Mutating a minibinder against ribonuclease P protein component 1

The starting design is a helical minibinder of 87 residues that lies across strands and neighbouring loops of its target, ribonuclease P protein component 1 from an unclassified Cenarchaeum. All structures and binding effects here are computed, not measured.

Target sequence: MMLIGAHAEVTDATNPYAIGLSGTISLETKNMLAINTERGVRMLPKLHCTWSINGVKVEGSTIHGHPYQRLTWK

Starting design: MSKQLHADAFINIAEEIGAEPSLMEDERDQRKVFRFFTRLIAGFSRGTRRALQRLLRRILSLIRSGRMNPRRARELIRQMRAVFAAA

The two are predicted to dock like this:
């Protein structure tokens, strides 16, 4: 599933200032997500965070990698 | 107003990728990021855009070569802020 366009919130993170950041995912790279927050676009590491993506809890490790790599997962 | 929000986003993202350079070493990802940054600054003058793109290329090159460090990141970000301030 493509993550771009989904609503994301950081529910836990090693960086405590990241917790609670939320917005629409606007860019995805192998290791990071760009989120359009109300205070601007932020770019956060997937693996250092636990996410809520469209209301579903997601560990950063499960969305690691390029989006095209996940599109080929079964 | 919109320009200031885009300038702030540009700086924030540059700081965030500079803080953990190993997460942005992939060349395909760097091309995505470069295009994204270029869109953020589309409303600025050609000279400003070229100066910012030059600085961004330098950040990405240092990341790709494993030579980025906190001192270099801070200096390049300072230069980006100066370009925005002069714009």

On the binder's first helix, Ala9, Ile13 and Glu16 cover the target strand running from Val41 to Met43. Leu23 and Met24 of its second helix rest against target Met32, while Asp29 and Lys32 of its third hydrogen-bond to the backbone of target Lys30 and Glu28, respectively. Each step modifies the parent sequence, meaning the best design so far.

1. What does D26T do in a binder loop? Result: Computed binding goes down. Asp26 grazes target His66, whereas threonine finds no lasting partner. Binder Glu16 also loses its salt bridge to target Arg42, so the cost may be partly indirect.

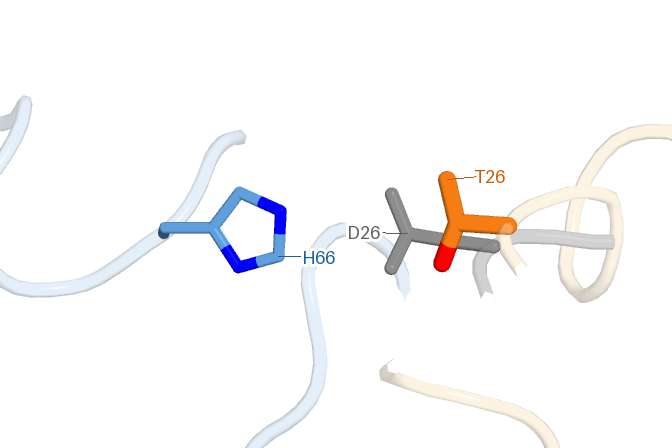
D26T near target His66, with the old side chain gray, the new one orange and the target blue. These views use one predicted model apiece and draw its polar contacts as dashes; the description keeps to bonds found in a majority of the models.

2. How does R28W fare on the third helix? Result: Predicted affinity is about the same. Arginine's hydrogen bond to target Tyr68 gives way to a glancing contact with target His66, suggesting that the bond is dispensable.

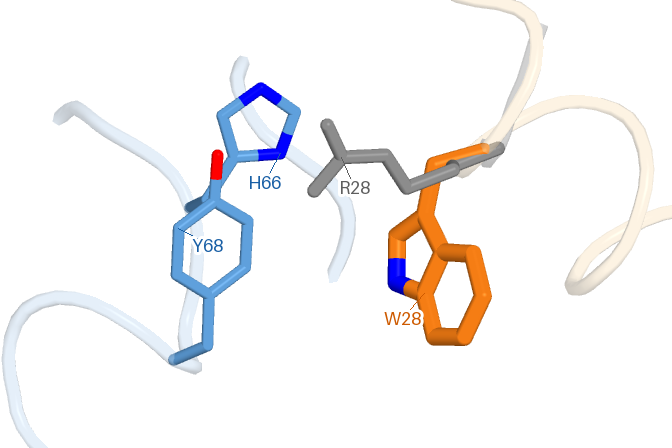
R28W with target His66 and Tyr68.

3. Does E25A, on the second helix, make a difference? Result: Computed binding holds level. Neither glutamate nor alanine engages the target consistently, which probably explains the indifference.

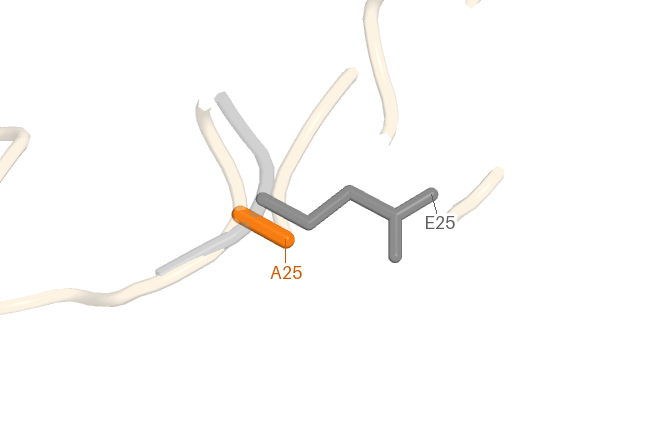
E25A, with no target residue near enough to draw.

4. What follows from L23S on the same helix? Result: The variant underperforms in silico, and the start remains the parent sequence. Serine still meets target Asn31 and Met32, but the hydrogen bond from the binder backbone to Asn31 disappears. A small polar side chain may seat this segment less securely than leucine.

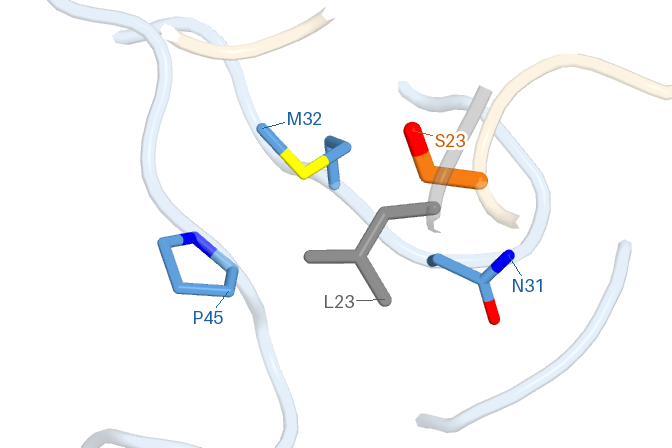
L23S with target Asn31, Met32 and Pro45.

5. What happens when N12Q lengthens an amide side chain on the first helix? Result: Predicted affinity is higher, and this becomes the parent sequence. Asn12 only brushes target Val41 and Arg42, while Gln12 lies against Arg42 and hydrogen-bonds to the backbone of target Met43. The extra reach apparently outweighs binder Glu16 losing its polar links to Arg42 and Met43.

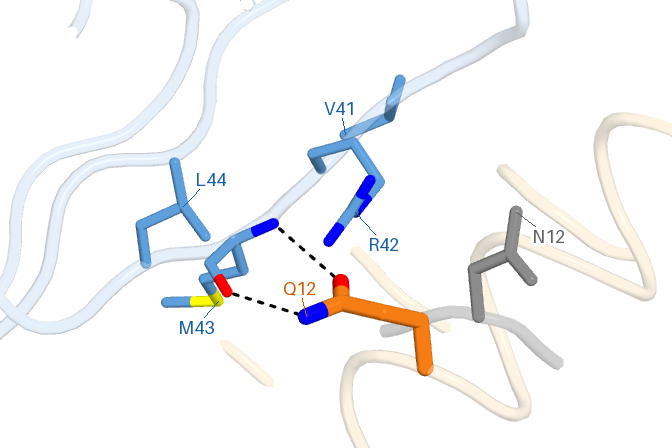
N12Q with target Val41 through Leu44.

6. How does the first helix respond to A9S? Result: Computed binding goes up, and the mutation is kept. Serine preserves alanine's contact with target Val41 and adds a hydrogen bond to its backbone. A small hydroxyl group seems to suit this strand, although binder Gln12 loses its bond to target Met43.

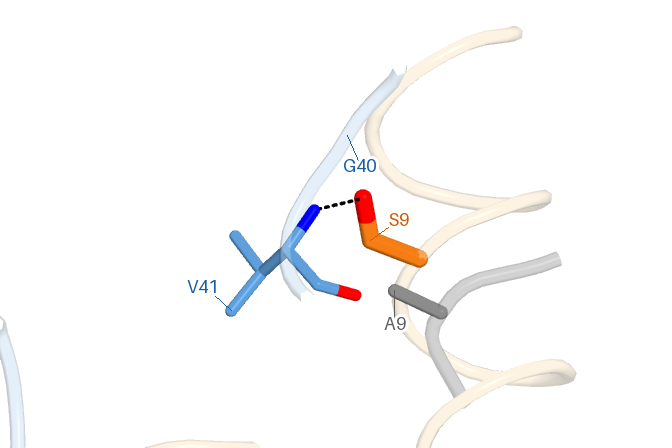
A9S with target Gly40 and Val41.

7. What comes of E16L/L23T, spanning the first and second helices? Result: The variant is predicted to bind more weakly and is dropped. Leu16 trades glutamate's polar bonds for nonpolar contact with target Met32, Met43 and Pro45. Thr23 keeps target Met32 but lets go of Asn31 and Pro45. This echoes L23S, though neither mutation can be blamed alone.

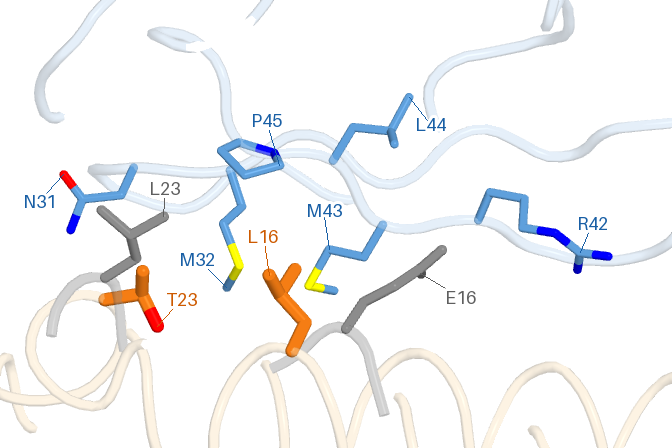
E16L/L23T with target Asn31, Met32 and Arg42 through Pro45.

8. What does L5W do near the start of the first helix? Result: It outperforms the parent sequence in silico and takes its place. Leucine touches target Arg39 and Gly40. Tryptophan extends that footprint to target Asn36 and Val41 and hydrogen-bonds to the backbone of Thr37 and Glu38. Fuller engagement of this loop plausibly helps in this background.

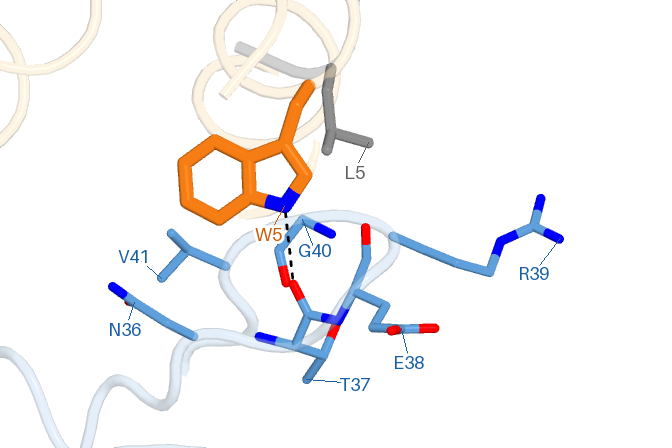
L5W with target Asn36 through Val41.

9. How does E16V/F36L fare, with smaller side chains on the first and third helices? Result: The variant is predicted to bind more tightly, and both mutations carry forward. Val16 gives up the salt bridge to target Arg42 and only skims Met32 and Met43. Leu36 retains target Leu27 but loses Ser26 and Val41. Elsewhere, binder Gln12 regains its bond to target Met43, and binder Glu25 pairs with target Lys30. The benefit may be indirect and cannot be assigned to either mutation.

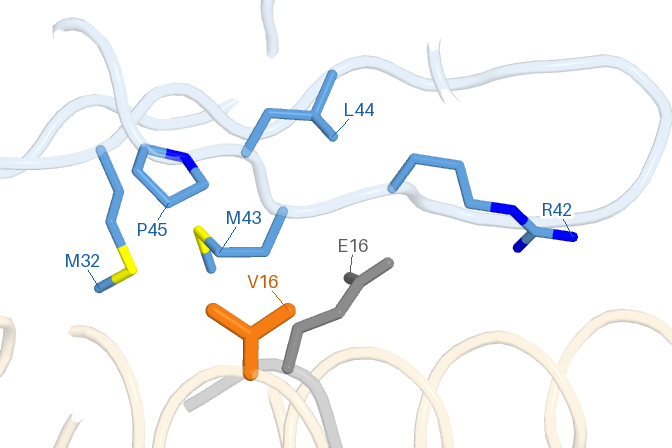
E16V with target Met32 and Arg42 through Pro45.

10. What if I17F places an aromatic ring on the first helix? Result: Predicted affinity is lower. Isoleucine grazes target Met32, whereas phenylalanine settles against target Met43. Binder Leu23 loses target Pro45 and the salt bridge to target Lys30 breaks, so the ring may disturb the second helix.

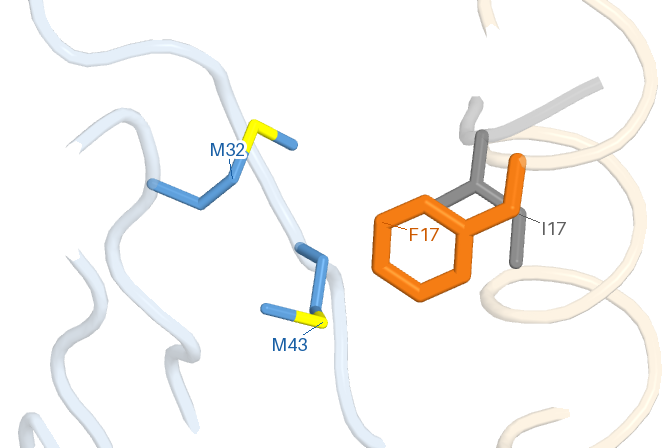
I17F with target Met32 and Met43.

11. What is the effect of W5S? Result: Computed binding is essentially unchanged, and Trp5 stays. Serine gives up the ring's broad contact but hydrogen-bonds to the backbone of target Arg39, while binder Ser9 gains a bond to target Arg42. These polar contacts may compensate.

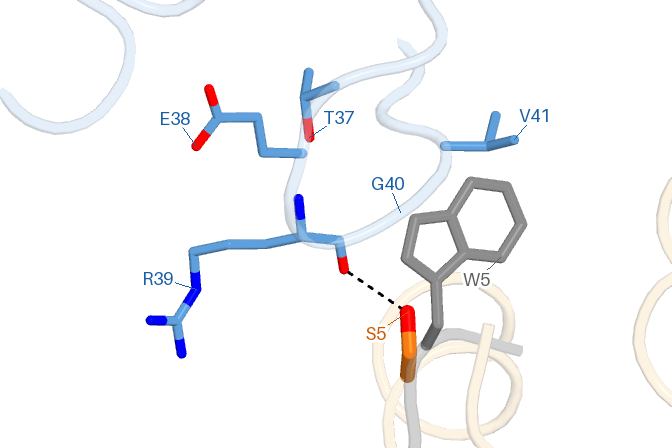
W5S with target Thr37 through Val41.

12. And how does W5I compare with the parent sequence? Result: It performs about equally in silico and is not adopted. Isoleucine loses tryptophan's hydrogen bonds and only skims target Arg39 and Gly40. Binder Ser9 bonds to target Arg42 and binder Leu40 reaches target Val41, perhaps making up the difference.

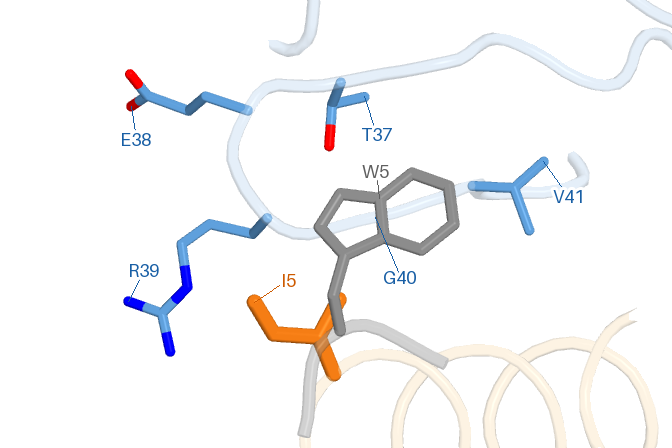
W5I with target Thr37 through Val41.

13. What does L23V do on the second helix? Result: Predicted affinity stays level, and Leu23 remains. Valine preserves the contacts with target Asn31, Met32 and Pro45, including the backbone hydrogen bond. Set beside serine and threonine, it suggests that nonpolar character matters more than length here.

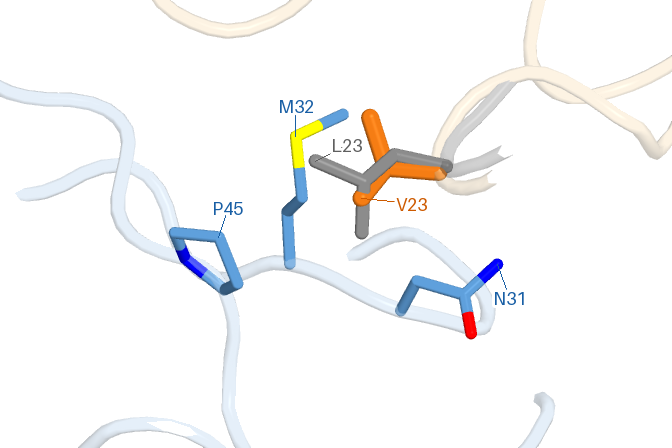
L23V with target Asn31, Met32 and Pro45.

14. What happens when E25L removes a charge from that helix? Result: Computed binding is much the same. Leucine forfeits the salt bridge to target Lys30 and makes no stable contact instead, so that bridge probably contributes little.

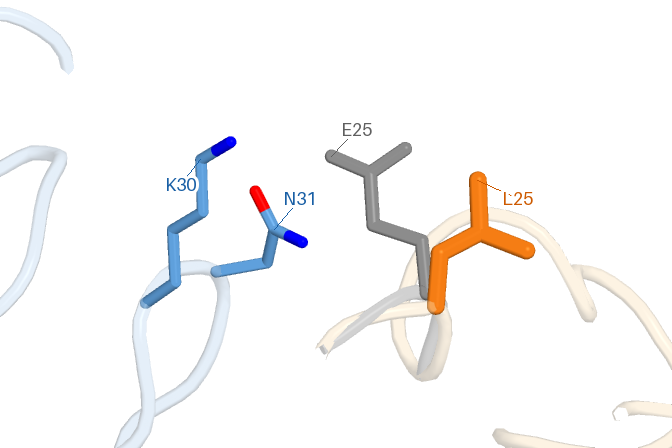
E25L with target Lys30 and Asn31.

15. How does the third helix take V33L? Result: The variant underperforms in silico. Valine lightly touches target Thr29 and Met43, and leucine only Met43. The salt bridge to target Lys30 also goes, but E25L tolerates that loss, so the contacts leave this outcome unexplained.

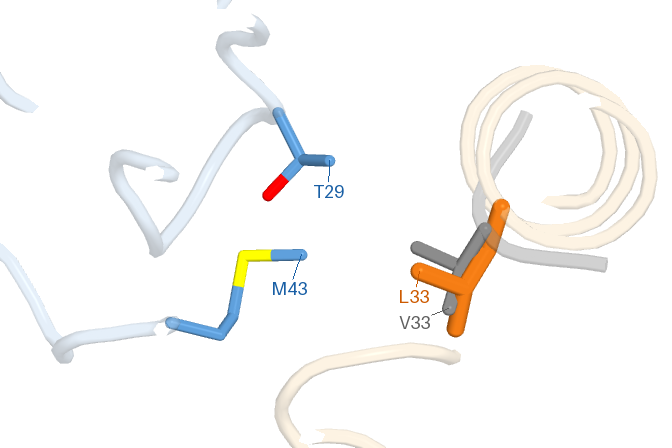
V33L with target Thr29 and Met43.

16. What does E20F/E25Q do in a binder loop and the helix after it? Result: Computed binding goes down, leaving the parent sequence in place. Glu20 brushes target Pro45 and His48, while Phe20 brushes Met32 instead, and Gln25 loses the bridge to target Lys30. Since position 25 tolerates other replacements, E20F is the likelier cause, though it is not tested alone.

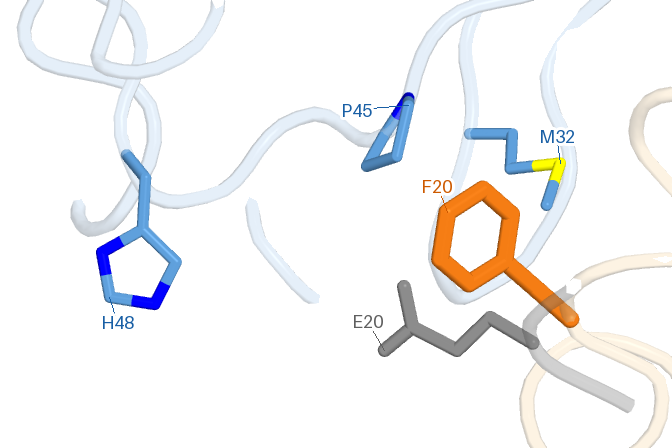
E20F with target Met32, Pro45 and His48.

The best design overall comes from step 9 and carries L5W/A9S/N12Q/E16V/F36L. Its predicted affinity is far higher than the start's, and its interface is modelled with confidence.

Final design: MSKQWHADSFIQIAEVIGAEPSLMEDERDQRKVFRLFTRLIAGFSRGTRRALQRLLRRILSLIRSGRMNPRRARELIRQMRAVFAAA

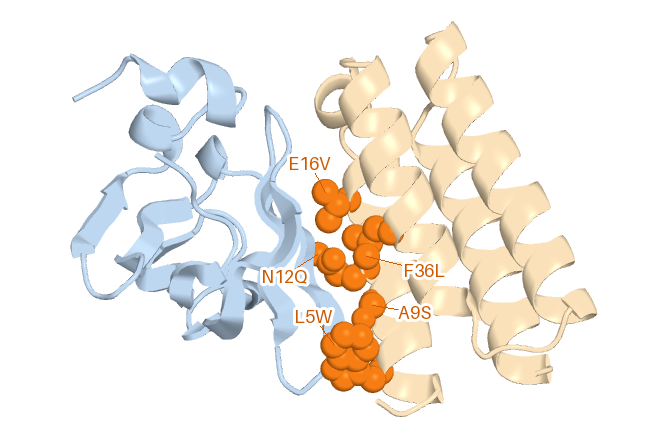
The final complex, with the target pale blue, the binder pale orange and side chains that differ from the start as orange spheres.

The predictions favor a binder that hydrogen-bonds to the target backbone at Val41 and Met43, using a small hydroxyl residue at position 9 and a long amide at 12, with nonpolar Ile13 alongside. They also favor leucine or valine at binder position 23, against target Asn31, Met32 and Pro45. Tryptophan is preferred to leucine at position 5, although serine and isoleucine match it in the final background. Binder Val16 and Leu36 are supported only as a pair.

Binder Asp26, beside target His66, appears worth keeping, and binder Asp29 and Lys32 supply further bonds to the target backbone, though neither is varied. Positions 25 and 28 tolerate the single replacements tried. The predictions argue against small polar residues at 23, threonine at 26, phenylalanine at 17, leucine at 33 and, less certainly, phenylalanine at 20.